# Fitting a minibinder to the aromatic pocket of a prolyl isomerase

A tryptophan sat among tyrosines, phenylalanines and aliphatic side chains in a pocket of the target, a peptidyl-prolyl cis-trans isomerase from Pontibacter. A 66-residue minibinder was varied against this site. Binding effects were judged by computer from modelled structures, and neither was measured.

Target sequence: MQETASGIHYFVLTPGTGAQVKTGDFVEVHYLGKFVDKPTFDASTKFDSSYDRGAPLSFVVGASQVIDGWDEVLPLMTVGEEARFYIPSGLAYGPCPRQGAIPPNTVLSFDIKVLSAK

Starting binder: GKSIAEQIEEFLEENGYDIDALAEYIADMWEKSEWPQKGKIRTSLFRILEEMGNEEAIEMMEEVVQ

Predicted complex (target, then binder):
Amino acid sequence: MQETASGIHYFVLTPGTGAQVKTGDFVEVHYLGKFVDKPTFDASTKFDSSYDRGAPLSFVVGASQVIDGWDEVLPLMTVGEEARFYIPSGLAYGPCPRQGAIPPNTVLSFDIKVLSAK
Amino acid sequence: GKSIAEQIEEFLEENGYDIDALAEYIADMWEKSEWPQKGKIRTSLFRILEEMGNEEAIEMMEEVVQ
Repeated sequence: MQETASGIHYFVLTPGTGAQVKTGDFVEVHYLGKFVDKPTFDASTKFDSSYDRGAPLSFVVGASQVIDGWDEVLPLMTVGEEARFYIPSGLAYGPCPRQGAIPPNTVLSFDIKVLSAK
Repeated sequence: GKSIAEQIEEFLEENGYDIDALAEYIADMWEKSEWPQKGKIRTSLFRILEEMGNEEAIEMMEEVVQ
């Protein structure tokens, strides 16, 4: 398991064979977001998924269009890669004390698969 | 591509800093967004409102972006 300087822990589920994602790229991803609330990933509670909508999420990497944790990790990935990221809540909701649904020092998990980058 | 913060700032400038209009704009953005975008909407919005010093708007917007 790898770790970023900001405290995101991750590992690759499926290596990518395509181009390196770069800041500024327009990407399409599928993702599965889960709380870290059970002993296994499979049993953990899902809070969101692009697979449920049947369509990928699109955005510009590094453009502050998505949570900070995602802008940090997408440039570490290649097209075709799927990885599991454990992102501290501060990189998802910020340090705002009015974000009362998620306690401080919690971690959210995201499986992210890069479908394209251009 | 414009950041979420840039979109909010432009809306405010174009609409005379009307907080009721902002609430409608944010509610629509929130409804149309996915979870990773919702996190950025929240942090951008409250940062901007705090810089403006508008506590009433902050309290209103907490109901909009739950």

That tryptophan was the target's W70. At the start, binder P36 lay against it and against Y31, L57 and V66, with a backbone hydrogen bond to I67. Next door, binder W35 packed against the target's F47, D48, Y93 and F110. Both belonged to the binder's third helix. Around the pocket, the target offered R53 on one rim, a loop running through S64 and Q65, and another loop carrying R98.

Each variant below was compared with the parent sequence, meaning the best design up to that point.

## The third helix and the N-terminus

The first variant combined K40->R and R42->M in the third helix, and predicted affinity fell. Binder K40 had lain along target residues S64 to I67 and formed a salt bridge with D68, while binder R42 had touched Y93 and Q99. The variant could not be placed reliably. Arginine keeps lysine's charge in a broader tip and methionine drops the charge altogether, but the two effects could not be separated.

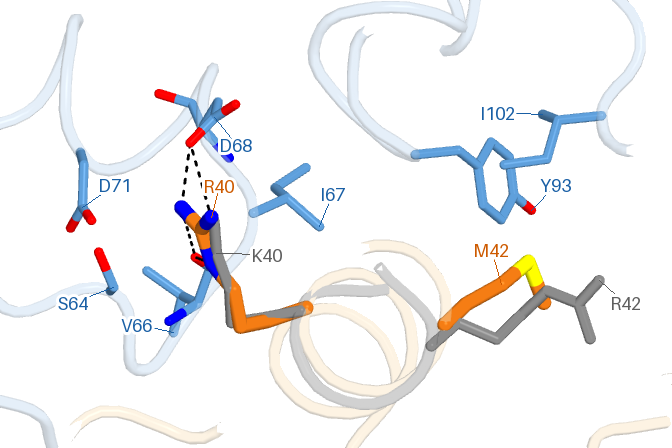
K40->R and R42->M near target S64, D68 and Y93, with old side chains in gray, new ones in orange and target residues in blue. Here and below, any dashes link polar atoms that lie close in one sampled model; the text goes by what most predictions agree on, which may be fewer bonds.

S3->F, in the binder's N-terminal loop, had a negative predicted effect. The serine had rested against target S64, and with phenylalanine the binding mode became uncertain. A large ring may be a poor match for this small polar contact.

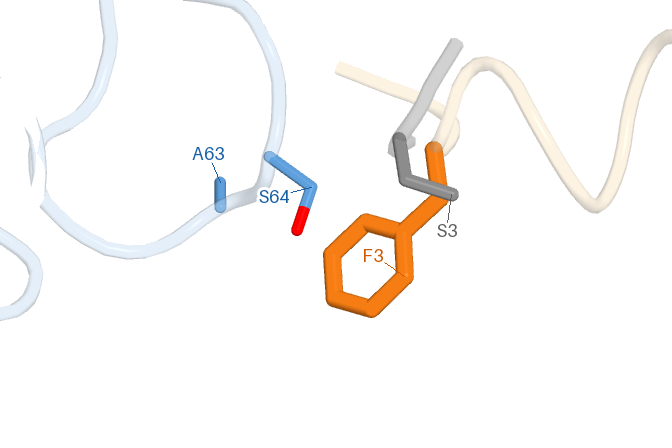
S3->F beside target A63 and S64.

With E34->K and P36->K, predicted affinity fell sharply. Binder E34, in the loop before the third helix, had paired with target R53, and P36 had occupied the pocket at W70. No dependable complex emerged. One lysine would face a like charge and the other would bring a charge into a hydrophobic cavity, so either could have done the damage.

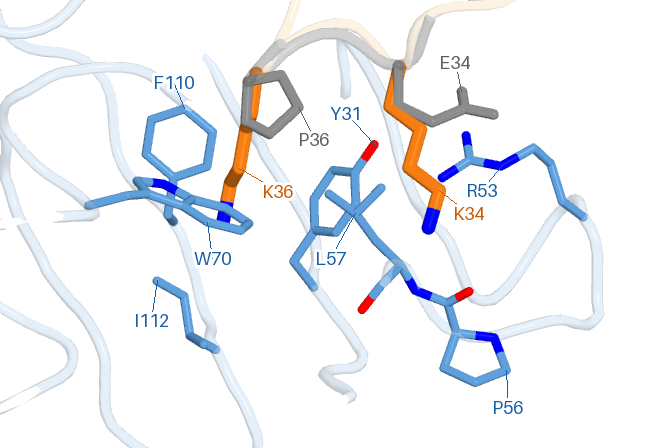
P36->K and E34->K, with the variant laid onto the earlier design's pose, near target Y31, R53, L57 and W70.

For G39->A in the third helix and N54->D in a loop, the predicted effect was positive. Binder G39 had only grazed target I67, A92 and Y93. The alanine packed against Y93, and binder W35 gained contact with I67. Position 54 made no lasting target contact in either form. A methyl group that fills a gap and favors a helix was the likelier explanation, though it was never tested alone. Both substitutions entered the parent sequence.

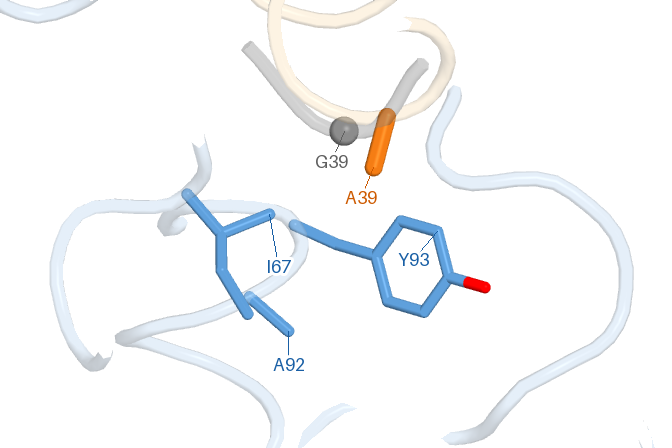
G39->A beside target I67, A92 and Y93.

R42->W with T43->A, both in the third helix, lowered predicted affinity greatly. In this parent sequence R42 only skimmed target R98, Q99 and G100, while T43 packed on Y93. The variant had no well-defined placement. The indole may have crowded the loop, or the shorter alanine may have given up useful contact with the tyrosine.

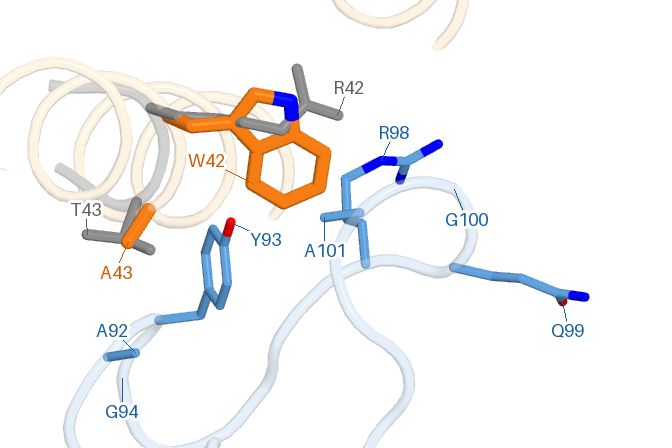
R42->W and T43->A near target Y93, R98, Q99 and G100.

## The edges of the pocket

Predicted affinity dropped with K2->Q at the N-terminus and Q37->K in the third helix. Binder position 2 brushed target A63 and Q65 before and after. Q37 had made only faint contacts around target L57 and Q65, whereas the lysine packed on L57 and hydrogen-bonded to the S58 backbone. These added contacts did not explain the decline.

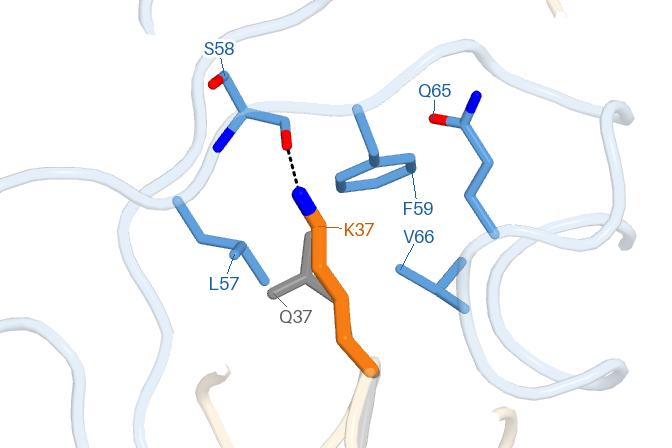
Q37->K near target L57, S58, F59 and Q65.

E13->D in the first helix, together with E34->S, raised predicted affinity. Binder position 13 had no steady contact with the target either way. At position 34, serine replaced the salt bridge to target R53 with a hydrogen bond and kept the contact with L57. Elsewhere, binder E55 lost its salt bridge to target R98. Those charge pairs were evidently dispensable, and a shorter side chain may have suited the rim, although E13->D could have contributed. Both were carried forward.

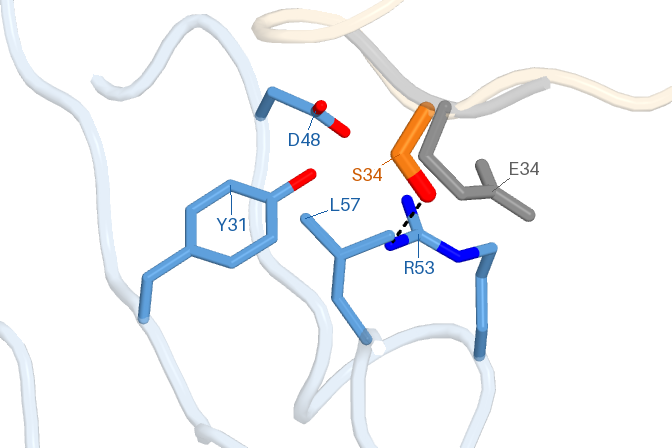
E34->S among target Y31, D48, R53 and L57.

The pairing of S3->V and Q37->M had a strongly negative predicted effect. Binder S3 had touched target S64, and Q37 now lay against L57. With both side chains made nonpolar, the binder found no convincing position. This was consistent with a preference for polar groups at these edges, without showing which one mattered.

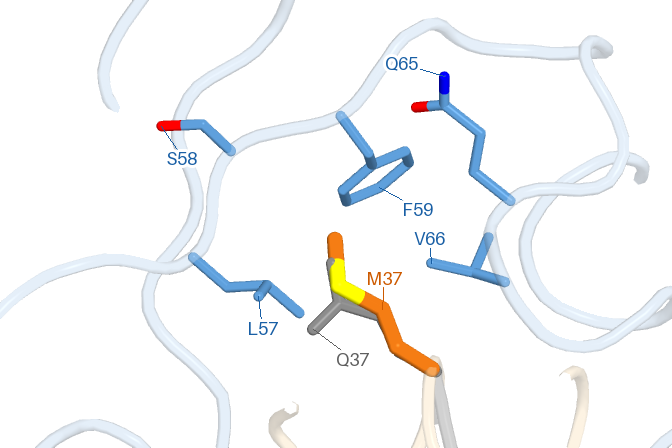
Q37->M near target L57, S58, F59 and V66.

I4->L in the first helix and I58->M in the fourth brought a steep fall in predicted affinity. Binder I4 had packed on target Q65 and made a backbone-to-backbone hydrogen bond with S64. Leucine kept the packing but lost that bond, and the bond from the binder's K2 backbone to Q65 also disappeared. Methionine made firmer contact with target R98 than I58 had. Isoleucine's branching close to the backbone may have helped align the N-terminus, though the methionine could not be ruled out as a cause.

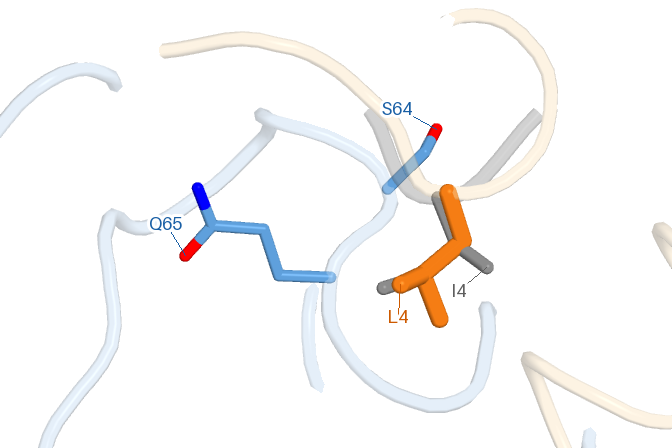
I4->L beside target S64 and Q65.

Predicted affinity also fell a long way with K40->Q and F46->K in the third helix. Binder K40 had supplied the salt bridge to target D68, and F46 had packed against R98. The resulting complex was too uncertain to read. Glutamine cannot form that salt bridge, and a lysine at 46 would put a positive charge beside the arginine, so both were plausible liabilities.

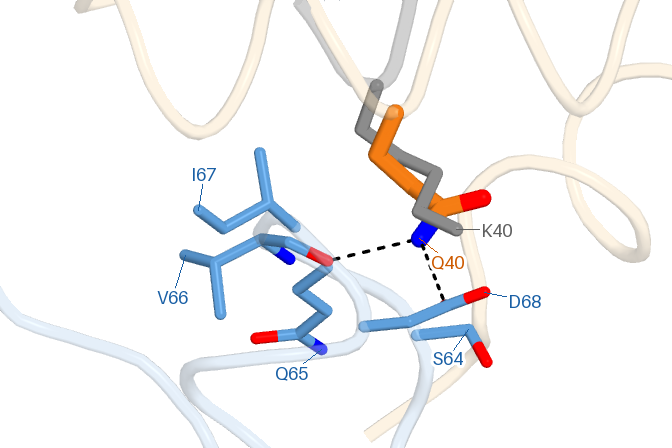
K40->Q near target S64, Q65, V66 and D68.

## The rim at R53

S34->L, combined with E62->L in the fourth helix, gave a negative predicted effect. Leucine at 34 traded the hydrogen bond to target R53 for packing across Y31, S50, R53 and L57. Leucine at 62 lost the salt bridge to target R98 and hardly reached it. Binder E55 regained its own bridge to R98, W35 touched A92 and E50 touched P97, yet these gains did not compensate. Either bulk at the rim or the missing charge could have been responsible.

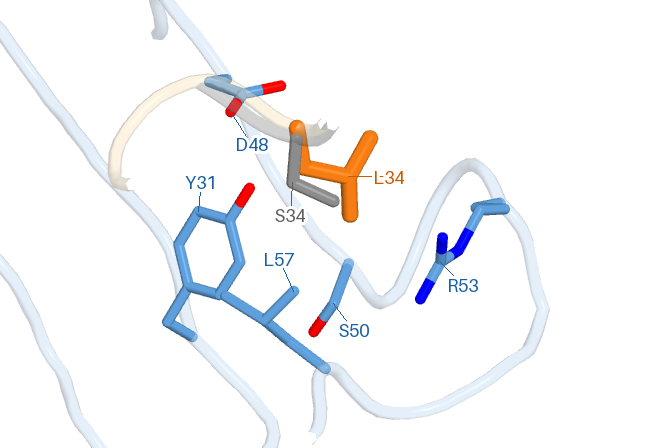
S34->L among target Y31, S50, R53 and L57.

S34->G alone produced a large rise in predicted affinity. The hydrogen bond to target R53 was gone, and glycine only lightly touched the rim. The gains came from its neighbors: binder W35 formed a backbone hydrogen bond to Y31 and packed on A92, while Q37 bonded to the S58 backbone. Removing the side chain, or freeing the backbone to turn, probably let this segment settle into the pocket. The glycine became part of the parent sequence.

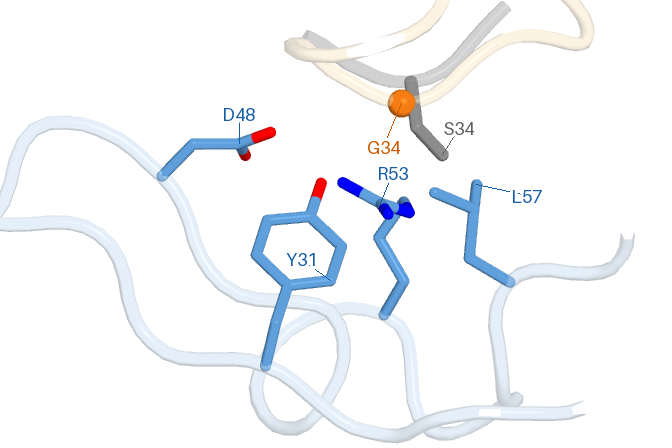
S34->G near target Y31, D48, R53 and L57.

When G34->F followed, predicted affinity fell. The ring packed against target Y31, S50, R53 and L57, and the binder's S33 backbone bonded to R53. However, binder Q37 lost its bond to S58, and binder K38 came close to the like-charged R53. Extra contact at the rim seemed to cost the neighboring residues their fit.

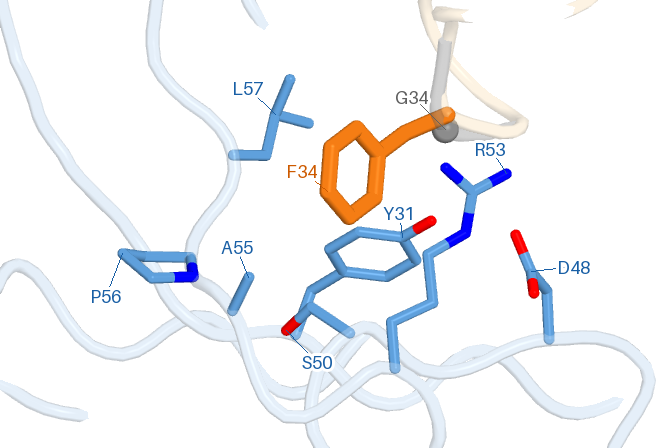
G34->F near target Y31, S50, R53 and L57.

## The pocket and the R98 loop

The predicted effect of W35->F with Q37->F was strongly negative. Phenylalanine at 35 touched the same pocket residues as tryptophan, including target F47, Y93 and F110, but the backbone hydrogen bond to Y31 was lost. Phenylalanine at 37 spread over target L57, F59, Q65 and V66 and gave up the bond to S58. The smaller ring at 35 may have filled the pocket less well, and the added packing at 37 did not rescue the pair.

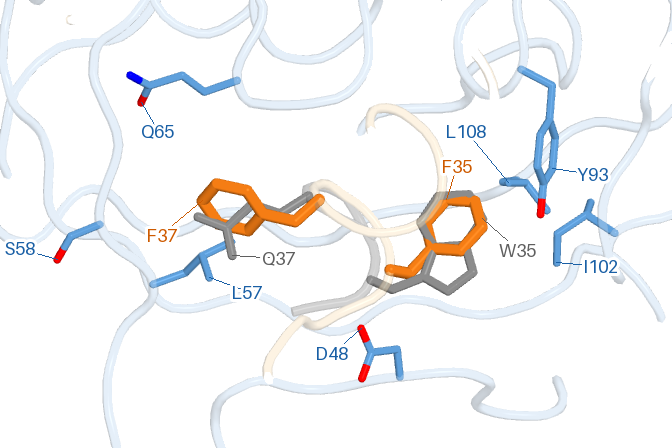
W35->F and Q37->F near target D48, L57, S58 and Y93.

Q37->N and F46->W sent predicted affinity down markedly. The shorter asparagine left target L57 and S58 and bonded to the Q65 backbone. Tryptophan at 46 packed on target C96, where phenylalanine had packed on R98. Binder T43 also reached C96, and E55 paired with R98. Glutamine's reach and phenylalanine's size may each have mattered, but neither was isolated.

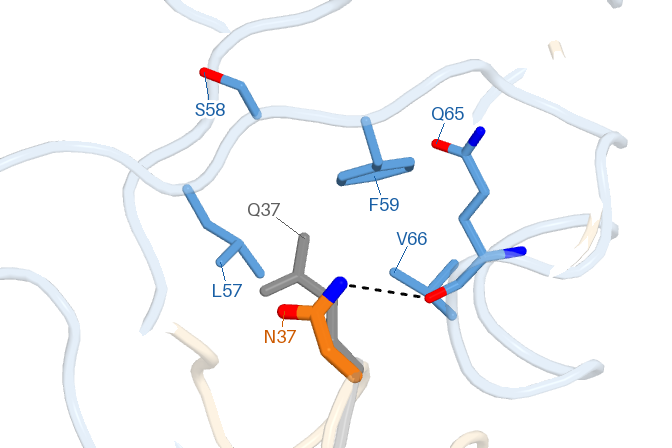
Q37->N near target L57, S58 and Q65.

R42->Y lowered predicted affinity. By then, binder R42 was hydrogen-bonding to the backbones of target R98 and Q99 and packing on G100. Tyrosine only grazed C96, R98 and Q99. A long, flexible hydrogen-bond donor appeared to suit this loop better than a rigid ring, which agreed with the earlier variants containing methionine or tryptophan here.

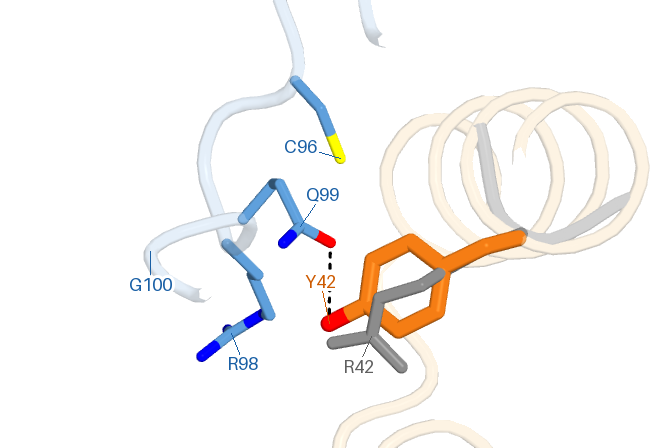
R42->Y beside target C96, R98, Q99 and G100.

## The whole interface

The best design was the variant that introduced S34->G. Relative to the start it carried E13->D, E34->G, G39->A and N54->D. Its predicted affinity was far higher, and its interface was modelled with confidence.

Final binder: GKSIAEQIEEFLDENGYDIDALAEYIADMWEKSGWPQKAKIRTSLFRILEEMGDEEAIEMMEEVVQ

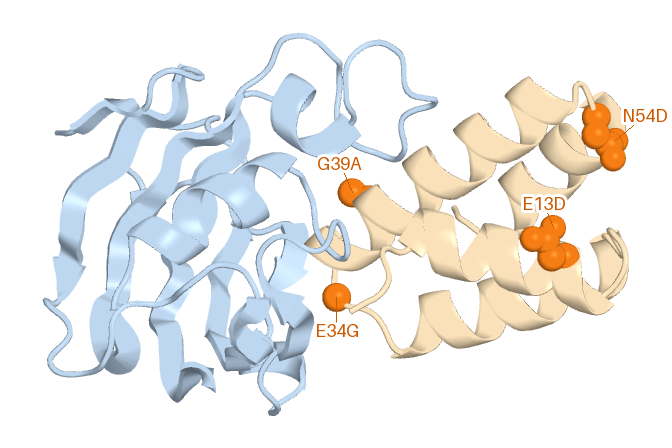
The final complex, with the target in pale blue, the binder in pale orange and the side chains that differ from the start as orange spheres.

The predictions favored tryptophan at binder position 35 and proline at 36 to fill the target's aromatic pocket, with backbone hydrogen bonds to Y31, D48 and I67. Glycine just before them was the best-supported choice, since it outperformed both serine and phenylalanine in direct comparisons. Single substitutions also supported a small polar residue at 3, against target S64, and arginine at 42 to bond with the backbone of the R98 loop.

The remaining preferences rested on paired substitutions and were less certain. They were isoleucine at 4 beside target S64 and Q65, glutamine at 37 to reach S58, lysine at 40 for D68, and alanine at 39 and threonine at 43 by Y93. Around target R98, the modelled interface used phenylalanine at 46 and glutamates at 50 and 62, although position 50 was never varied.

The predictions disfavored bulk at 34, aromatic rings at 3 and 42, and, more tentatively, a charge in the pocket. Added packing around the edges repeatedly failed to help when hydrogen bonds involving the backbone were lost along the way.